Student: A lone aspartate sits among the helical residues of this site on a DNA-binding protein from Neisseriaceae. The target sequence is: MDKMTQKLQFADQLKVTMQAKGYAPKASILEREFNLRYFGKPITLHAAGKWLRGEAIPHNDKVVKLAKWLEVQPANLVYGLDLRDEIDRLS

The binder is an antibody Fv, with heavy (HC) and light (LC) chains each numbered sequentially. It starts as: VH: QVQLVQSGAEVKKPGSSVKVSCKASGGSLSNYAVSWVRQAPGQGLEWMGGIIPIFGSTNYAQKFQGRVTITADESTSTAYMELSSLRSEDTAVYYCARLNFLPFNYDKSVWGQGTTVTVSS VL: QSVLTQPPSVSEAPRQRVTISCSGSSSNIGDNTVNWYQQLPGKAPKLLIYYNSMRPSGVSDRFSGSKSGTSASLAISGLQSEDEADYYCAARDSDVTFTVFGGGTQLTVL

Co-folded model of the target and the binder:
């Protein structure tokens, strides 16, 4: 799967998952909820917007945080991704 | 190849309900959103609502809120749409479709063959 | 009133090229991917283009899609009589949280 299709797939999965968990799939809500749970440098509204539009995929530590927040596996958000080693390293 | 096979045509009286089934053949509904879209004679496509079976969540267009119920039975790979308090304007072809979500595959949206519902006195 | 605006009809001669426009807003086409569906007379719609420009297996490369800003376009080259159909654009809308459709465009090959 090429990188553009991966980005668009990530965006679709993120929006669907947010909606299924009771969050409107909007950049302001994503920014607020992510930053409440992420101890690193806060993401901006602009960065959140890029994720939802399929213009960028976050780095793996942020994918893990999204997955934990939304109570899904990282592979449900990023096609073909296996982050088990990354999750173990961050724990 | 996945196919969506819908239940047969129905003729209904105003005020009654209709329940249309949509069975996946050659695949599963588990990892997809299933949408219901209708088309009145000579008109365009109108999204009614959908279900995401793995989350058990439904979403309905505001126009149909309160009259439509969408469910899924994962053991039979079948989705259902029930529309109550039928009116003549509900005369349409009703389609089920997997419109948007393939977490592990290329997006190959699949539509059912359509179910004609006629509401008349 | 459809949320996405398409011309009601377009026509063009065989072997020529036609484009079908789809105009929306930032909450739908701007922020979301666009799909295109072909509906042959008497048939269910069929996916033609997904993720703005991708073709499913089995769809001819005569069909192409693009998106710019809040607008999308379907192009069909080498027109054939079999292309006579209704064409619909669709996208999620982040404000109403469901799929919105264009009103459809009837293509005639003259």
């Amino acid at each position: 799967m090429d990188k553009m299709t991966q980005k668009l797939q990530f965006a679709d999965q993120l929006k669907v998952t947010m909606q299924a968990k009771g969050y409107a799939p909007k950049a302001s809500i994503l920014e607020r909820e992510f930053n409440l749970r992420y101890f690193g440098k806060p993401i901006t509204l602009h960065a959140a917007g890029k994720w939802l539009r399929g213009e960028a995929i976050p780095h793996n530590d942020k994918v893990v945080k999204l997955a934990k927040w939304l109570e899904v596996q990282p592979a449900n958000l990023v096609y073909g991704l296996d982050l088990r080693d990354e999750i173990d390293r961050l724990s | 190849q996945v196919q969506l096979v819908q239940s047969g045509a129905e003729v209904k009286k105003p005020g009654s309900s209709v329940k249309v089934s949509c069975k996946a053949s050659g695949g599963s509904l588990s990892n997809y959103a299933v949408s219901w879209v209708r088309q009145a004679p000579g008109q365009g496509l109108e999204w009614m609502g959908g279900i995401i079976p793995i989350f058990g969540s439904t979403n309905y267009a505001q126009k149909f809120q309160g009259r439509v119920t969408i469910t899924a039975d994962e053991s039979t790979s079948t989705a259902y749409m029930e529309l109550s308090s039928l009116r003549s304007e509900d005369t349409a072809v009703y389609y089920c479709a997997r419109l948007n979500f393939l977490p592990f595959n290329y997006d190959k949206s699949v539509w059912g063959q359509g179910t004609t519902v006629t509401v008349s006195s | 009133q459809s949320v996405l605006t398409q011309p009601p009809s377009v026509s063009e001669a065989p072997r020529q090229r036609v484009t079908i426009s789809c105009s929306g807003s930032s909450s739908n086409i701007g922020d979301n991917t666009v799909n295109w569906y072909q509906q042959l007379p008497g048939k269910a719609p069929k996916l033609l283009i997904y993720y703005n420009s991708m073709r499913p297996s089995g769809v001819s490369d005569r069909f192409s899609g693009s998106k710019s800003g809040t607008s999308a376009s379907l192009a069909i080259s080498g027109l054939q009589s079999e292309d006579e159909a209704d064409y619909y654009c669709a996208a999620r809308d982040s404000d109403v949280t469901f799929t919105v459709f264009g009103g459809g465009t009837q293509l005639t090959v003259l």

Tutor: That aspartate is target Asp12. The structures and effects on binding discussed here are a model's presumably reasonable guesses, not measurements.

Student: In the first step, does LC Y51E gain or lose affinity?

Tutor: It loses predicted affinity. LC Tyr51, in CDR-L2, lies against target Gln9 and Asp12 and hydrogen-bonds to Asp12. The variant has no reliable placement, but glutamate plausibly repels that aspartate. The parent sequence, our best so far, stays unchanged.

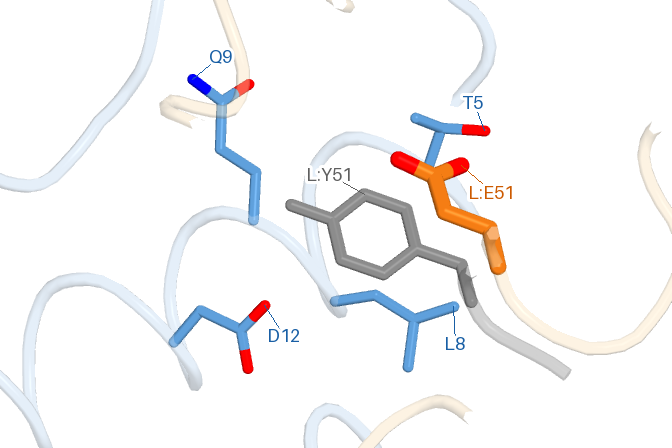
LC Y51E overlaid on the parent pose near target Gln9 and Asp12, with the old side chain gray, the new orange and target residues blue. Each close-up shows one of several predicted models, with close polar atoms joined by dashes; some don't hold up in repeat predictions, and the text doesn't count them.

Student: Is LC Y51R with LC R92G beneficial, detrimental or neutral?

Tutor: Detrimental, by prediction, with no dependable pose. Besides removing the tyrosine, this strips CDR-L3 of Arg92, which hydrogen-bonds to target Gln19. Either loss could be responsible.

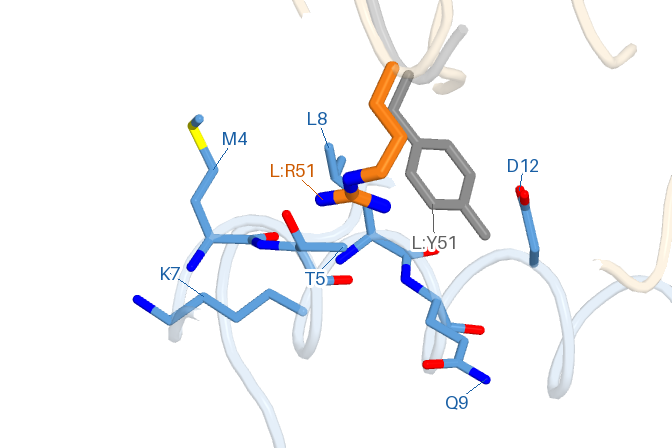
LC Y51R overlaid on the parent pose near target Leu8, Gln9 and Asp12.

Student: Would LC N32Y with LC T33H hurt binding?

Tutor: Yes, it's predicted to hurt. In CDR-L1, Asn32 hydrogen-bonds to target Lys15 and Thr33 rests on target Leu8. Two rings may crowd this patch, though their placement is uncertain.

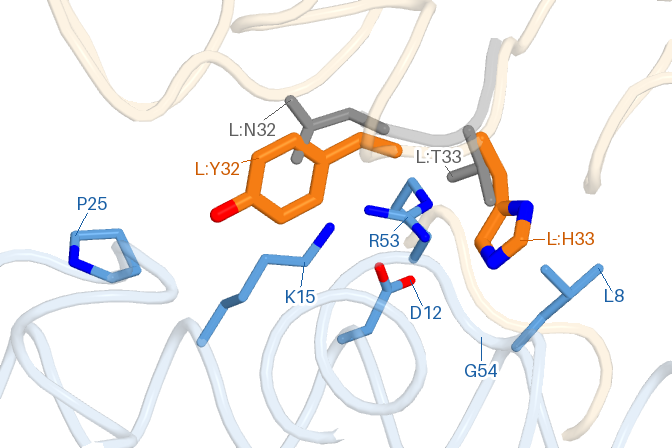
LC N32Y and T33H overlaid on the parent pose near target Leu8 and Lys15.

Student: Does HC F101Y with LC Y51M gain or lose affinity?

Tutor: It gains predicted affinity and becomes the parent sequence. In CDR-H3, residue 101 trades packing against target Val16 for a backbone hydrogen bond to Gln13. LC Met51 covers target Leu8 and Gln9 but gives up the bond to Asp12, which HC Tyr106 now supplies. HC Ser57 also bonds to the backbone of target Ala20. Neither mutation can take sole credit.

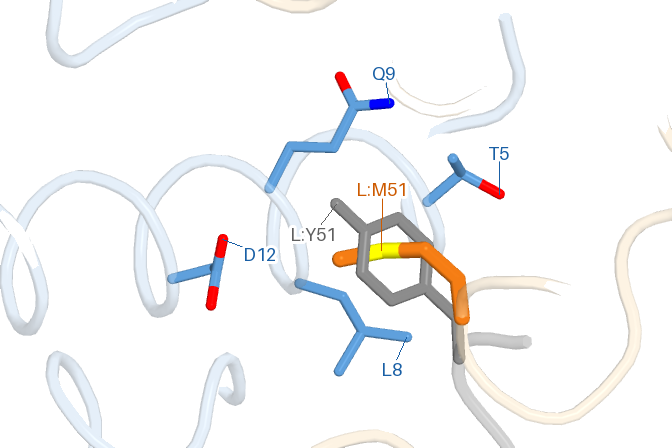
LC Y51M beside target Leu8, Gln9 and Asp12.

Student: Which label fits LC N32R?

Tutor: Strongly detrimental in the model. No trustworthy pose emerges, but replacing target Lys15's neutral partner with a long, positive side chain could cause crowding or repulsion. Crowding would also fit the earlier tyrosine.

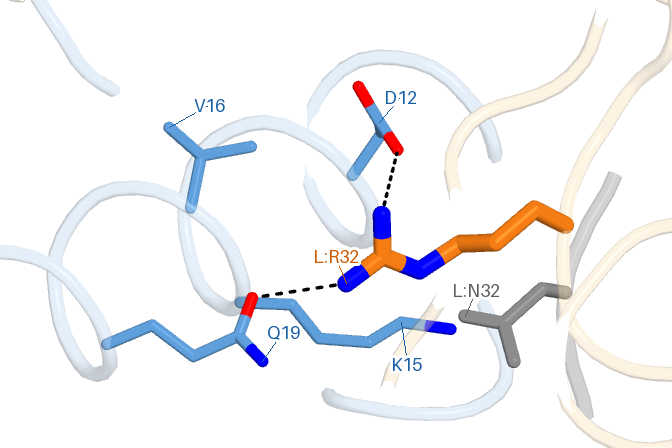
LC N32R near target Asp12, Lys15 and Gln19.

Student: Would HC Y106F with LC R92K hurt?

Tutor: Yes, it's predicted to hurt badly, leaving the pose unresolved. In the parent sequence, CDR-H3 Tyr106 hydrogen-bonds to target Asp12 and Gln13, while LC Arg92 forms a salt bridge with Asp12. Phenylalanine lacks the hydroxyl and lysine has a different reach, so either could disrupt this network.

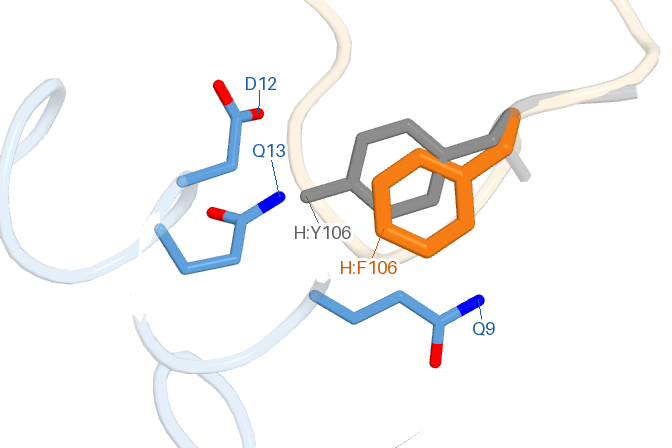
HC Y106F near target Gln9, Asp12 and Gln13.

Student: Does affinity rise or fall with HC N59S and LC D95H?

Tutor: Predicted affinity falls sharply. CDR-H2 Asn59 only grazes target Gln19, whereas CDR-L3 Asp95 forms a salt bridge with target Lys26. Losing that charge seems the likelier cause, but the mutations come together and their pose is unreliable.

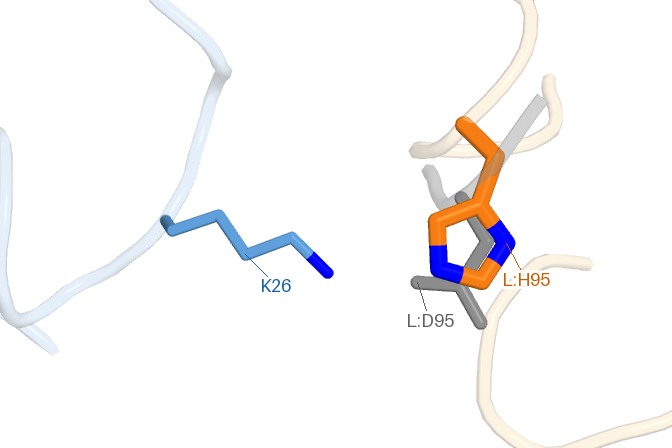
LC D95H overlaid on the parent pose beside target Lys26.

Student: How would you label HC L99R?

Tutor: Beneficial, by prediction, so it is kept. CDR-H3 Leu99 has no lasting contact, and arginine merely brushes target Val16, suggesting an indirect effect. HC Tyr101 gains packing against target Gln13 and a hydrogen bond to Thr17, and HC Asn59 bonds to target Gln19. Meanwhile, HC Ser57 loses its bond, and HC Leu102 and Tyr106 lose contacts with target Gln13.

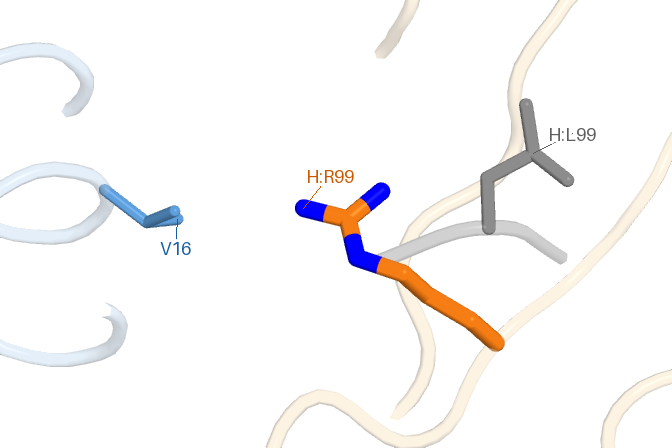
HC L99R near target Val16, with the old binder overlaid on the new pose.

Student: Would HC S57L hurt how the binder sticks?

Tutor: Yes, the expected loss is large. CDR-H2 Ser57 sits against target Ala20. Leucine may be too bulky there, though no firm pose confirms it.

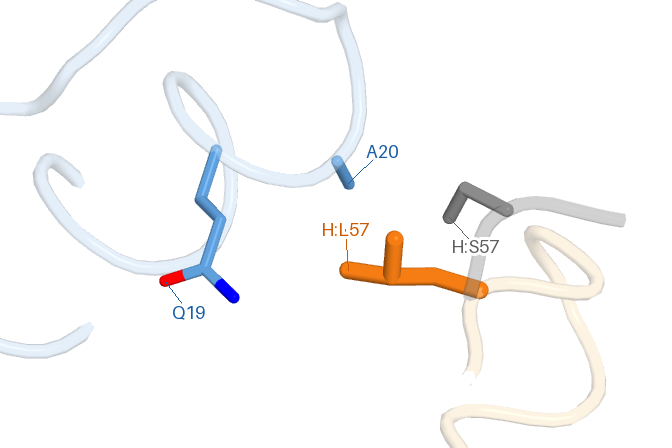
HC S57L near target Gln19 and Ala20.

Student: Does HC S57A with LC T97N gain or lose affinity?

Tutor: It loses much predicted affinity, and the pose shifts. HC Ala57 still meets target Ala20. In CDR-L3, Asn97 keeps threonine's backbone hydrogen bond to target Gln19 but loses its side-chain bond. Both mutations remove a hydroxyl, and either could matter.

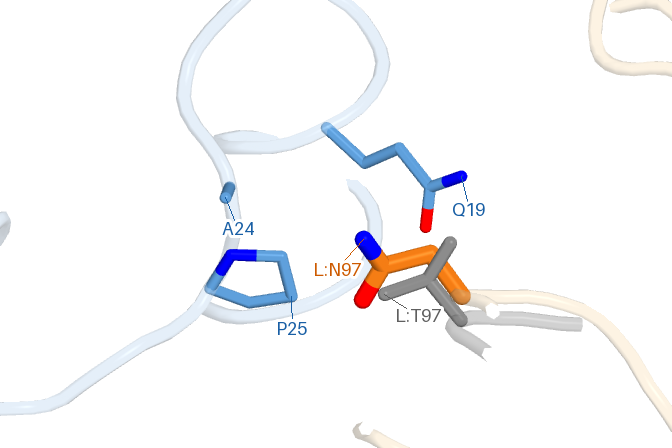
LC T97N near target Gln19, Ala24 and Pro25.

Student: Is HC R99H beneficial, detrimental or neutral?

Tutor: Detrimental, as modelled. Histidine loses arginine's faint touch on target Val16, and HC Tyr101 stops packing against target Gln13. New packing by HC Pro103 against target Asn76 and Tyr79 apparently doesn't compensate.

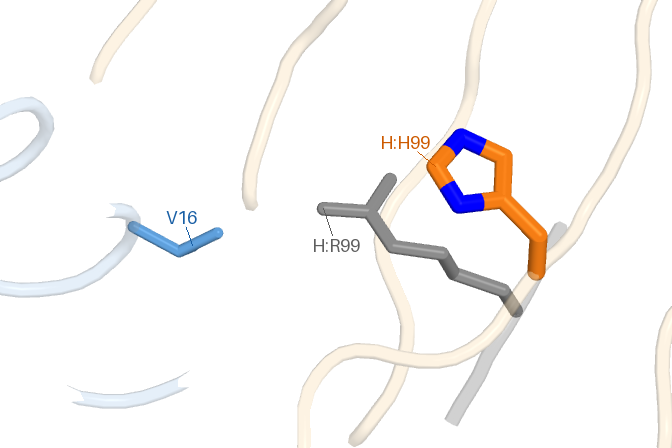
HC R99H near target Val16.

Student: Would LC R92L hurt?

Tutor: No, it's predicted to help, and it joins the parent sequence. Arginine's hydrogen bond to target Gln19 gives way to leucine packing against Lys15. LC Asp95 regains its salt bridge with target Lys26, although HC Asn59 loses its bond to target Gln19. Leucine may suit lysine's hydrocarbon stem while removing nearby positive charge.

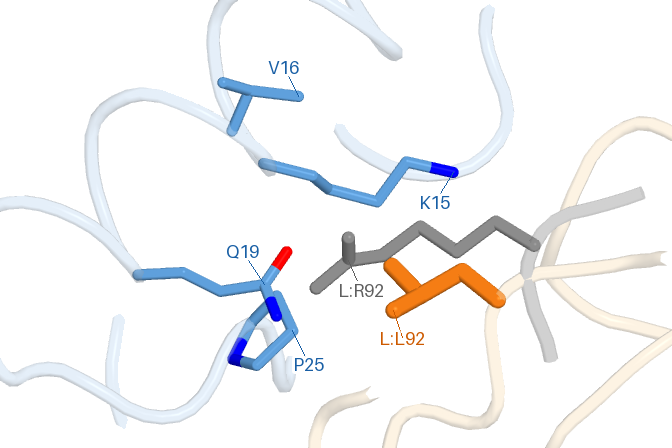
LC R92L near target Lys15 and Gln19.

Student: Does HC A33I with LC M54L raise or lower affinity?

Tutor: It raises predicted affinity, and both carry forward. CDR-H1 Ile33 just reaches target Val16, where alanine makes no consistent contact. CDR-L2 Leu54 skims target Thr5, as methionine does, and HC Tyr101 gains packing against target Asn76. A snugger fit is possible, but these small changes don't clearly explain the gain.

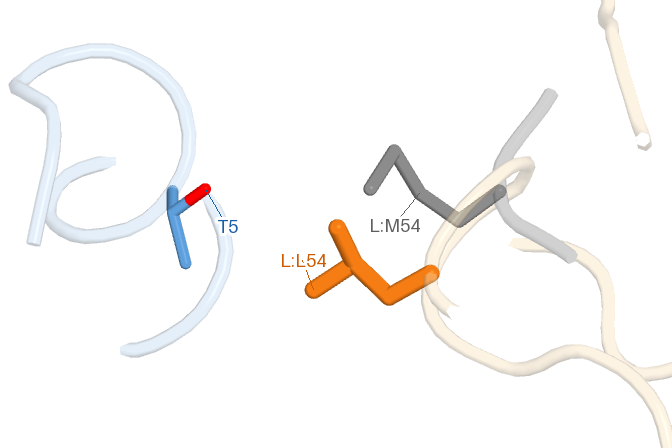
LC M54L beside target Thr5.

Student: Which label goes with HC R99Y?

Tutor: Detrimental, the model says. HC Arg99 now forms a salt bridge with target Asp12, while tyrosine finds no stable partner. LC Thr33 picks up a bond to that aspartate, but HC Tyr101 loses target Asn76. Arginine outperforms leucine, histidine and tyrosine here, suggesting that its charge and reach matter.

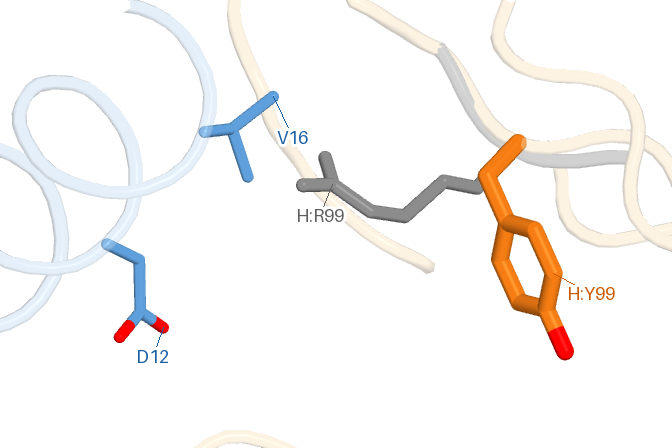
HC R99Y near target Asp12 and Val16.

Student: Would LC M51Y with LC T97P hurt?

Tutor: No, the pair is expected to help, and both are kept. The restored LC Tyr51 spans target Leu8, Gln9 and Asp12, hydrogen-bonding to Asp12 again. LC Pro97 gives up the backbone bond to target Gln19 but extends its packing from target Pro25 to Ala24. LC Ser94 gains a bond to the backbone of target Pro25. Proline may steady the loop, though its contribution can't be separated from tyrosine's.

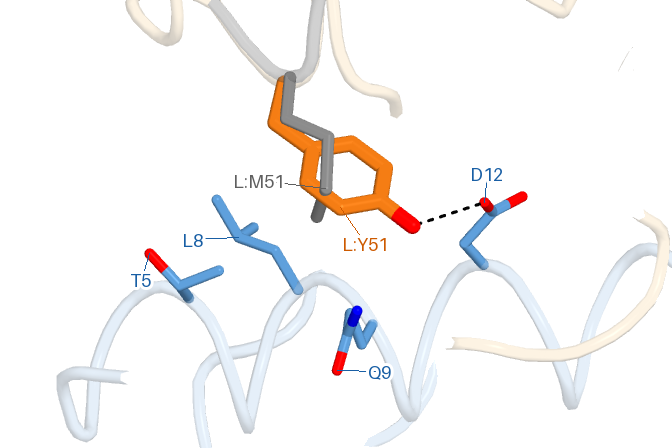
LC M51Y beside target Leu8, Gln9 and Asp12.

Student: Does HC F55Y with LC D31Q gain or lose affinity?

Tutor: Neither, by prediction, so the parent sequence stays. CDR-H2 Tyr55 keeps phenylalanine's contacts with target Ala20 and Lys21 but loses Val72, while HC Ile52 gains target Ala20. These changes may cancel. CDR-L1 residue 31 lies against target Arg53 either way.

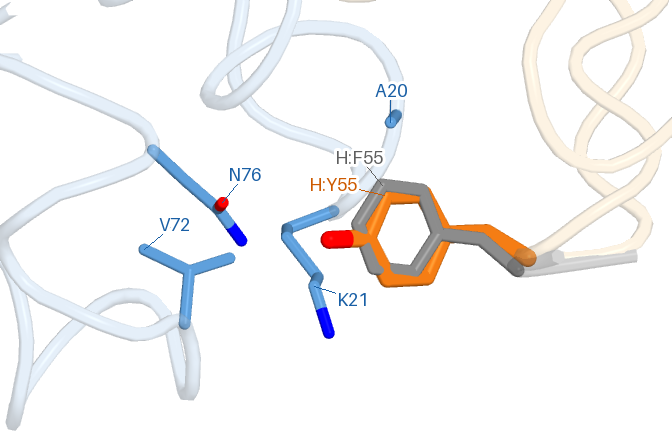
HC F55Y near target Ala20, Lys21 and Val72.

Student: What label would you give LC N52P with LC L92I?

Tutor: Strongly detrimental in the prediction. LC Ile92 loses leucine's packing against target Lys15 and only grazes Gln19. LC Asn32 now leans on that lysine, but LC Ser94 loses its bond to target Pro25. CDR-L2 residue 52 scarcely meets target Leu8 in either form. Isoleucine's branching may fit poorly, or proline may distort its loop.

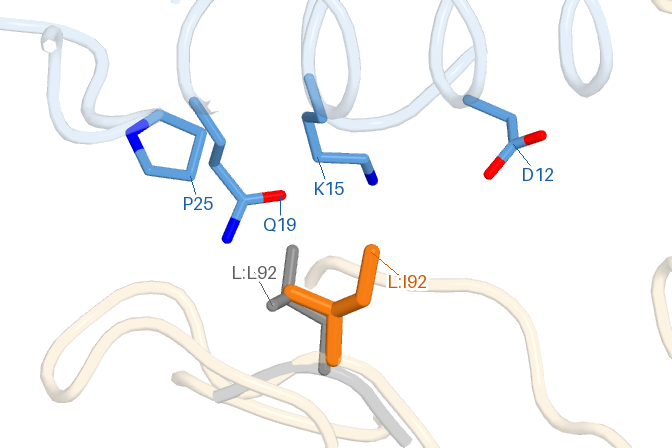
LC L92I near target Lys15, Gln19 and Pro25.

Student: Which design is best overall?

Tutor: The one carrying HC A33I, L99R and F101Y with LC M54L, R92L and T97P. It has a confidently modelled interface and is predicted to bind far better than the start. Its sequence is: VH: QVQLVQSGAEVKKPGSSVKVSCKASGGSLSNYIVSWVRQAPGQGLEWMGGIIPIFGSTNYAQKFQGRVTITADESTSTAYMELSSLRSEDTAVYYCARRNYLPFNYDKSVWGQGTTVTVSS VL: QSVLTQPPSVSEAPRQRVTISCSGSSSNIGDNTVNWYQQLPGKAPKLLIYYNSLRPSGVSDRFSGSKSGTSASLAISGLQSEDEADYYCAALDSDVPFTVFGGGTQLTVL

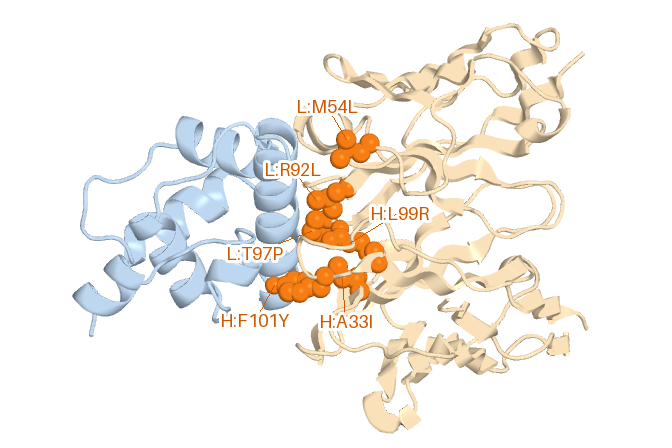
The final complex, with the target pale blue, the binder pale orange and side chains that differ from the start as orange spheres.

Student: What does this target want from a binder?

Tutor: The predictions favor meeting target Asp12 with a positive charge, HC Arg99, and a hydrogen-bonding ring, LC Tyr51. Along that helix, HC Tyr101 engages target Gln13, Val16 and Thr17. Target Lys15 suits neutral partners, the small polar LC Asn32 and hydrophobic LC Leu92, while target Lys26 pairs with acidic LC Asp95.

Nonpolar packing surrounds these: HC Ile33 on target Val16, HC Phe55 on target Ala20, Lys21 and Val72, HC Pro103 and Phe104 on target Tyr79, and LC Pro97 on target Ala24 and Pro25.

The predictions disfavor bulk at LC 32 and HC 57, and replacing HC Arg99. Paired mutations also caution, less certainly, against charge at LC 51, removing the charge of LC Asp95, and seemingly mild swaps such as HC Y106F or LC L92I.